A lone lysine stands out on this patch of an EthD domain-containing protein from Pleosporales, among acidic, polar and nonpolar neighbours. Facing it is a helical minibinder of 72 residues. All structures here are computed, and the effect of each substitution is inferred from those predictions rather than measured.

The target sequence: MTTTPAKPGVIVTVLYKRTPNLHFNLSYYLSHHFPLAKKLWEPHGMTDGYMVVPKPDSEFAYTVTMHWKDIQAWEEATGDQEEMAELTGDVKNFTNEMPVFVVGNVVS

The starting binder: SQREVVRQGIPYIEFVLHFGARGLRKLRRKGASEEELEAAIRRVEAQVEDVIRWYERRLEEERRREAEEARQ

That lysine is the target's K92, and the binder's Y12 and W54 both lie against it. Along the binder's first helix, F15 and F19 cover a largely nonpolar stretch of the target, while R22, K26 and K30 pair with the target's E75 and E76. From the second helix, A40 and R43 meet the target's Q81, and Q47 reaches its A85 and T88. Each mutant is made from the reference, the best design so far.

What is the net effect on binding of G23A/I41V? A predicted gain, and this mutant becomes the reference. On the first helix, G23 only grazes the target's G79, whereas alanine's methyl group rests against the target's Q81. Alanine also generally suits a helix better than glycine. Position 41, on the second helix, has no lasting contact either way, and Q47 loses a hydrogen bond to the backbone of the target's A85. The new methyl is a plausible cause, but neither substitution is tested alone.

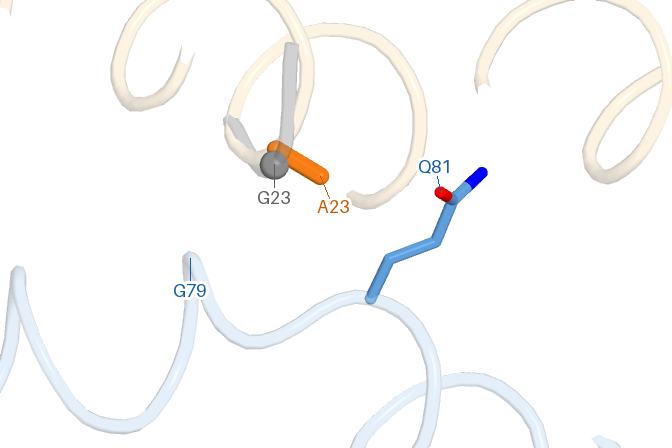
G23A beside the target's G79 and Q81, with the old side chain in gray, the new one in orange and the target's residues in blue. In every panel, a dashed line is a polar contact in that particular model; the text goes by what most predictions agree on, which may be fewer bonds.

Is K26R positive, negative or null for affinity? Null, the prediction says, so lysine stays. Lysine forms a salt bridge with the target's E76 and a hydrogen bond to its backbone. Arginine lacks both here but lies against the target's E76 and G79, perhaps an even trade.

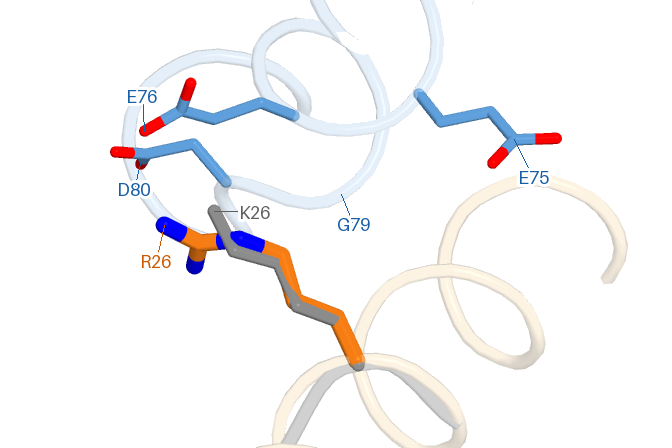
K26R with the target's E75, E76, G79 and D80.

Is binding preserved in the Q47D mutant? No, it is predicted to fall, and Q47 stays. Glutamine leans on the target's A85 and hydrogen-bonds to its T88. Aspartate, one carbon shorter, hardly reaches A85 and makes no such bond. The binder's F19 also loses the target's F101, and R43 its hydrogen bond to Q81. Too short a reach may be the trouble.

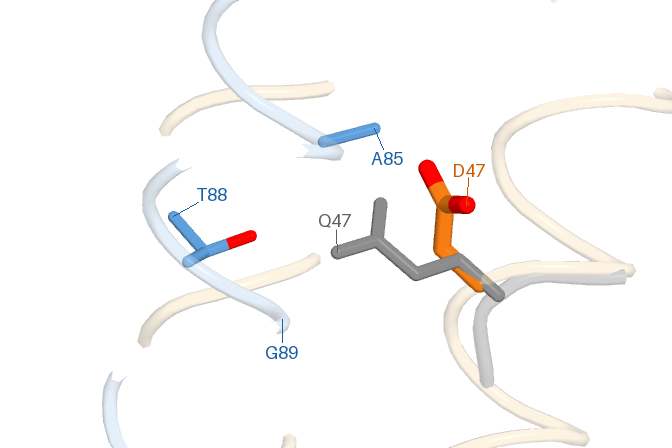
Q47D with the target's A85, T88 and G89.

Does Q47I weaken the interaction? Yes, severely in the prediction, and it is dropped. The complex can no longer be placed reliably, so there are no new contacts to read. We can only infer that a branched, nonpolar side chain is a poor replacement for a flexible, polar one beside the target's A85 and T88.

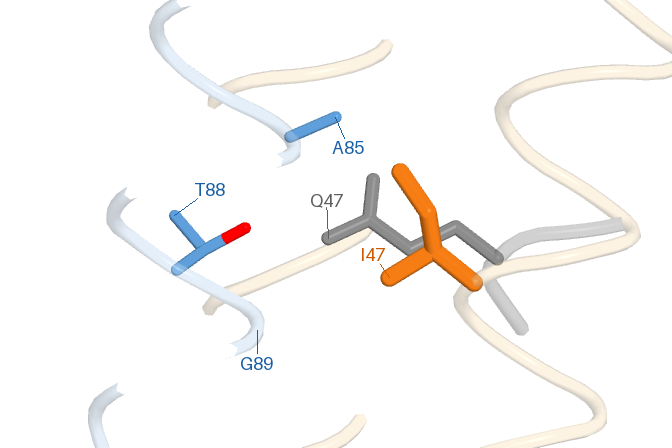
Q47I with the target's A85, T88 and G89.

Where does R7I land relative to the reference? Far below it in predicted binding, so R7 stays. This arginine, early in the first helix, forms a salt bridge with the target's E97. Isoleucine has no charge and finds no lasting partner, and the binder's E4 loses touch with the target's N21. The charge pair may hold down this end of the helix.

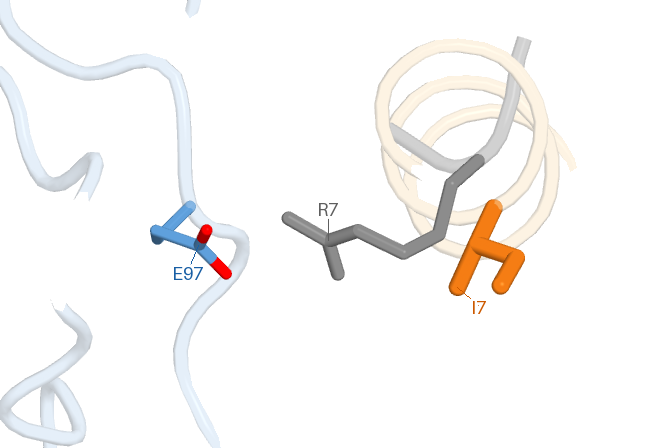
R7I with the target's E97.

What does W54Y do to binding overall? It brings a predicted gain, and the reference now carries Y54. Both rings lie against the target's K92 from the second helix, and aromatic faces generally suit lysine's long chain and charged tip. The smaller ring may fit more comfortably, but the unchanged contacts do not explain the gain.

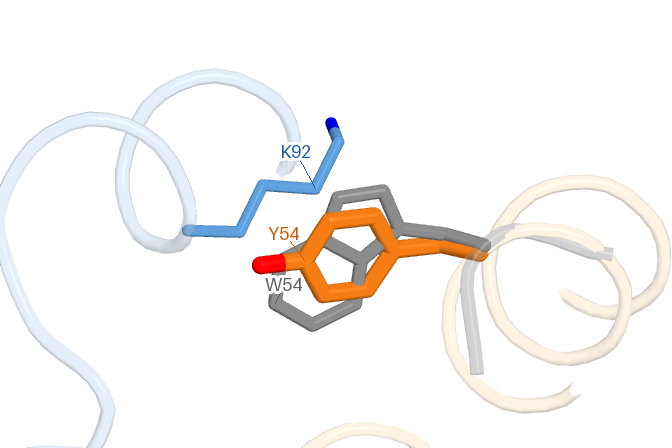
W54Y with the target's K92.

Should we rate Q47E positive, negative or null? Most likely null for predicted affinity, and glutamine is kept. Glutamate still rests on the target's A85 but loses the hydrogen bond to T88. Elsewhere, the binder's Q8 gains a hydrogen bond to the target's E97, and F19 loses F101. Set beside aspartate and isoleucine, this suggests that a polar side chain of glutamine's length matters more than that one bond.

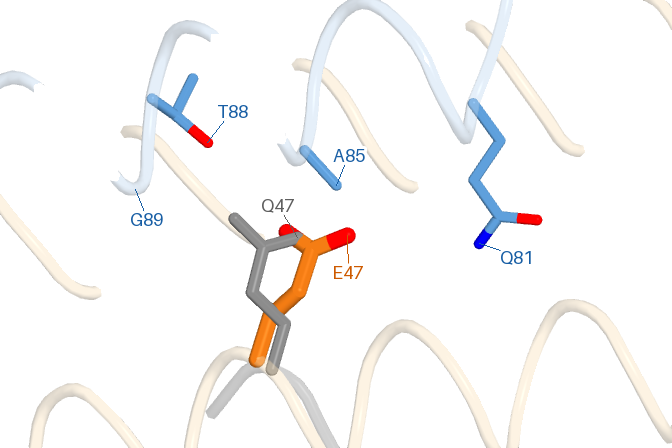
Q47E with the target's Q81, A85, T88 and G89.

Does binding survive intact in Y12F/A40V? No, the model has it reduced, and neither substitution is kept. Y12 hydrogen-bonds to the target's backbone at T88, G89 and K92. Phenylalanine, lacking the hydroxyl, keeps only its packing against K92 and M98. Valine touches the target's Q81 but loses the backbone hydrogen bond that A40 makes to it. The binder's R43 gains a salt bridge with the target's E82, yet F19 loses F101. Either substitution could be responsible.

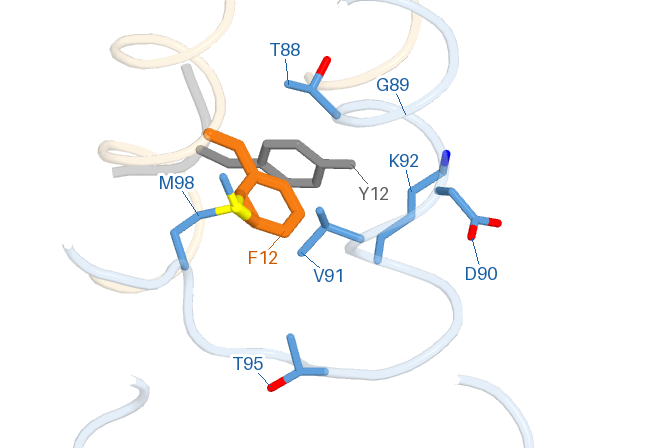
Y12F with the target's T88, G89, D90, V91, K92, T95 and M98.

Does K30R/R43K loosen the interaction? No, the modelled interaction is essentially unaffected, and the reference stands. Arginine at 30 keeps the salt bridge with the target's E76. Lysine at 43 exchanges a hydrogen bond to the target's Q81 for a salt bridge with its E82, while Q47 loses its bond to T88. Both positions stay positive beside acidic residues, which may be enough.

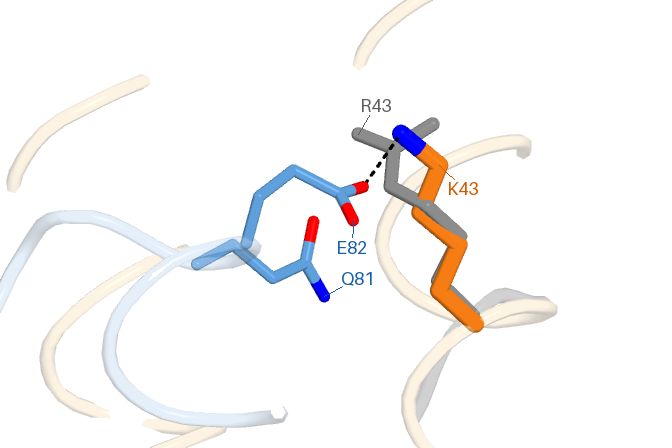
R43K with the target's Q81 and E82.

Where does K26R land now that the reference carries Y54? On par in predicted binding, so lysine again stays. This time arginine keeps the salt bridge to the target's E76 and the contact with G79, although the backbone hydrogen bond goes, as does Q47's bond to T88. Either long, basic side chain seems to serve.

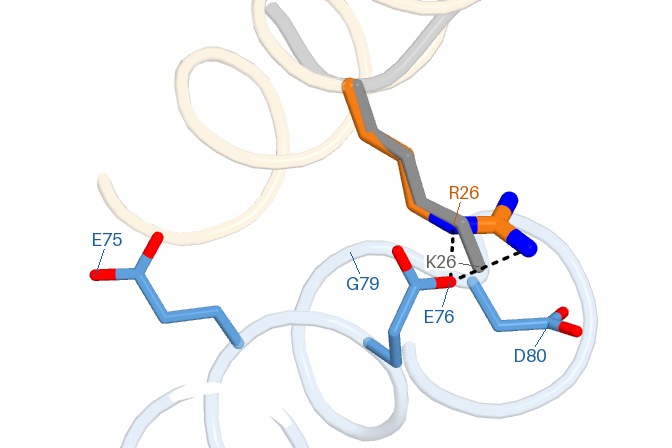
K26R with the target's E75, E76, G79 and D80.

What is the net effect of E4D/Y12E? A predicted loss in binding, so the pair is discarded. E4 sits near the like charge of the target's E97, whereas the shorter aspartate just brushes its N21. Glutamate at 12 gains a salt bridge with the target's K92 but gives up all of tyrosine's backbone hydrogen bonds. A charge pair may be poor payment for those, though D4 could share the blame.

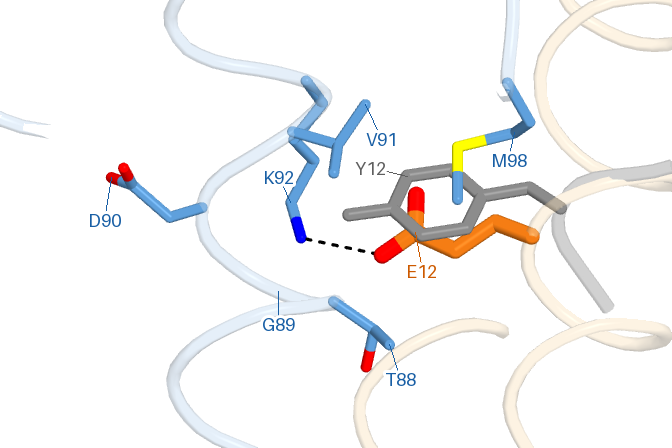
Y12E with the target's T88, G89, D90, V91, K92 and M98.

Is R43E/Y54T positive, negative or null for affinity? Negative in the prediction, and the reference is unchanged. Glutamate still touches the target's Q81 but loses the hydrogen bond, and it brings negative charge near E82. Threonine touches the target's K92 without a ring to cover it. The binder's D50 and R58 make new polar contacts with K92, but F15 and F19 lose the target's P99 and F101. That thinner packing may matter, whichever substitution causes it.

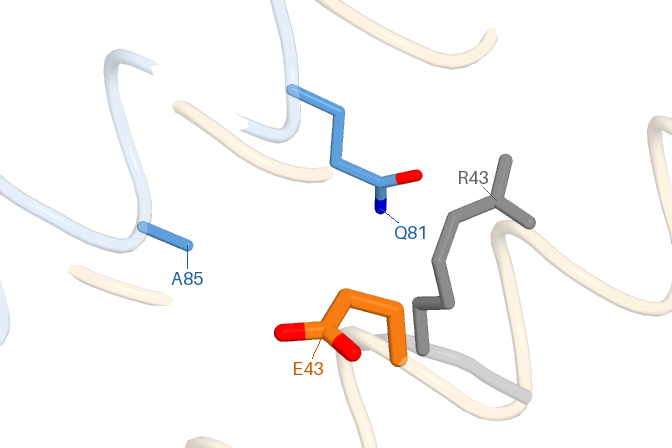
R43E with the target's Q81 and A85.

Is binding preserved in P11A/K26R? Preserved and improved, according to the model, and both substitutions enter the reference. Alanine makes less contact with the target's M98 than proline does. Arginine keeps the salt bridge with the target's E76, and F19 gains contact with T88. Since K26R alone changes little, the gain probably involves removing a proline that strains the first helix, though P11A is never tested by itself.

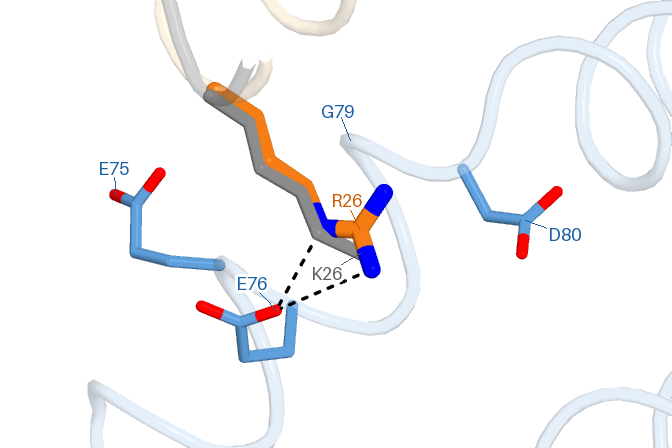
K26R with the target's E75, E76, G79 and D80.

Does A11R/R26H weaken the interaction? Yes, it is predicted to, so A11 and R26 remain. R11 forms a salt bridge with the target's E97, but R7 loses its own, so the bridge merely changes hands. Histidine, shorter and mostly neutral, touches the target's E76 and G79 without a salt bridge. The binder's R29 also loses its bridge to E76, and F19 its contact with T78. Weaker charge pairing is a plausible explanation.

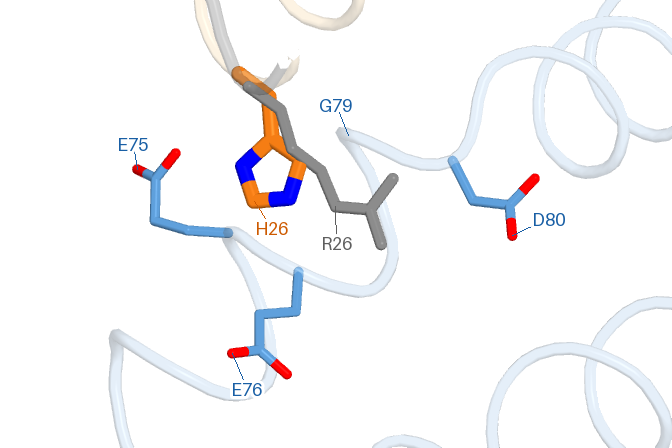
R26H with the target's E75, E76, G79 and D80.

Where does Y12H/Q47E fall against the reference? Below it in computed binding, and it is set aside. Histidine lies against the target's K92 and M98 but makes none of tyrosine's backbone hydrogen bonds. Glutamate again keeps the target's A85 and loses the bond to T88. Because Q47E is tolerated in an earlier reference, suspicion falls mainly on Y12H.

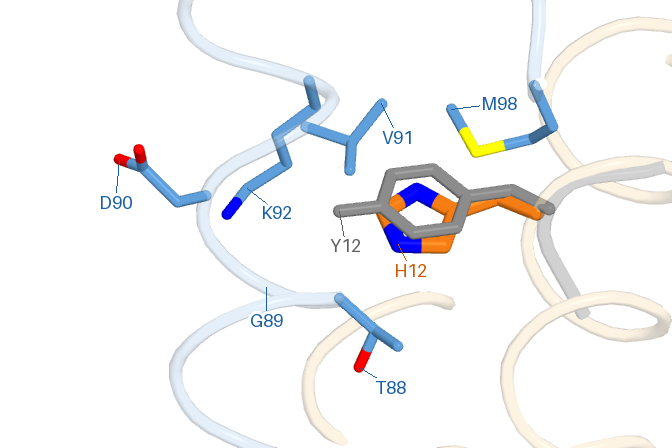
Y12H with the target's T88, G89, D90, V91, K92 and M98.

What is the net effect of A23M/Q47M? A large predicted loss in binding, and neither is retained. The methionines still touch the target's Q81 and A85, respectively, but position 47 no longer hydrogen-bonds to T88. The binder's F19 also loses T88, and R26 loses both G79 and its salt bridge with E76. Bulk at 23 may push the helix away, and a nonpolar residue at 47 may again be unwelcome, but we cannot separate the two.

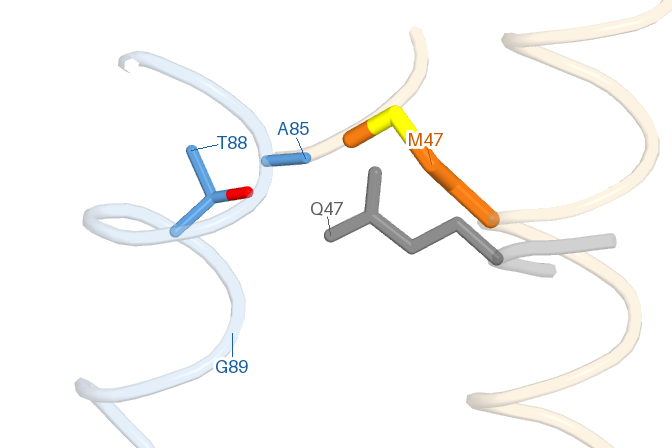
Q47M with the target's A85, T88 and G89.

The best design overall therefore carries P11A/G23A/K26R/I41V/W54Y. It is predicted to bind far better than the starting binder, with a confidently modelled interface.

Its sequence: SQREVVRQGIAYIEFVLHFGARALRRLRRKGASEEELEAAVRRVEAQVEDVIRYYERRLEEERRREAEEARQ

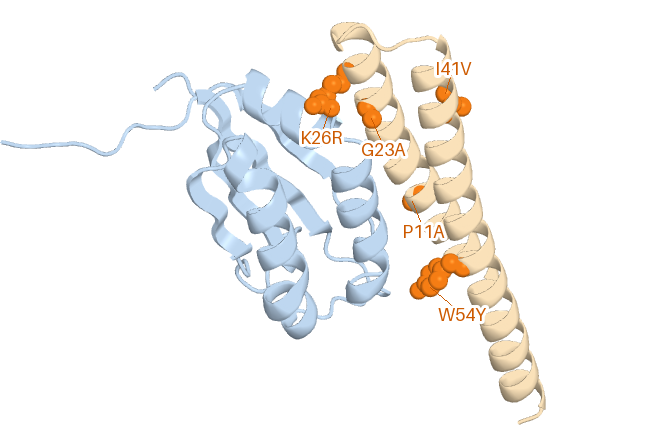
The whole final complex, with the target in pale blue, the binder in pale orange and the side chains that differ from the start as orange spheres.

So what does this target want from a binder? The predictions favor an aromatic centre, with Y12 hydrogen-bonding to the target's backbone at T88, G89 and K92, and Y54 also lying against K92. F15 and F19, never varied here, cover the target's M84, T88, M98, P99 and F101. At the ends of the site they favor positive charge: R7 for the target's E97, and lysine or arginine at 26 and 30 for its E76, alongside R22 and R29. Near the target's Q81, the favored designs have a small alanine at 23 and a basic residue at 43. Position 47 does best with glutamine or glutamate, and alanine looks preferable to proline at 11.

The predictions argue most directly against removing the charge at 7 and against a short or nonpolar side chain at 47. With less certainty, because these changes come in pairs, they also discourage replacing Y12, adding bulk at 23 or 40, giving up positive charge at 26 or 43, and losing the ring at 54.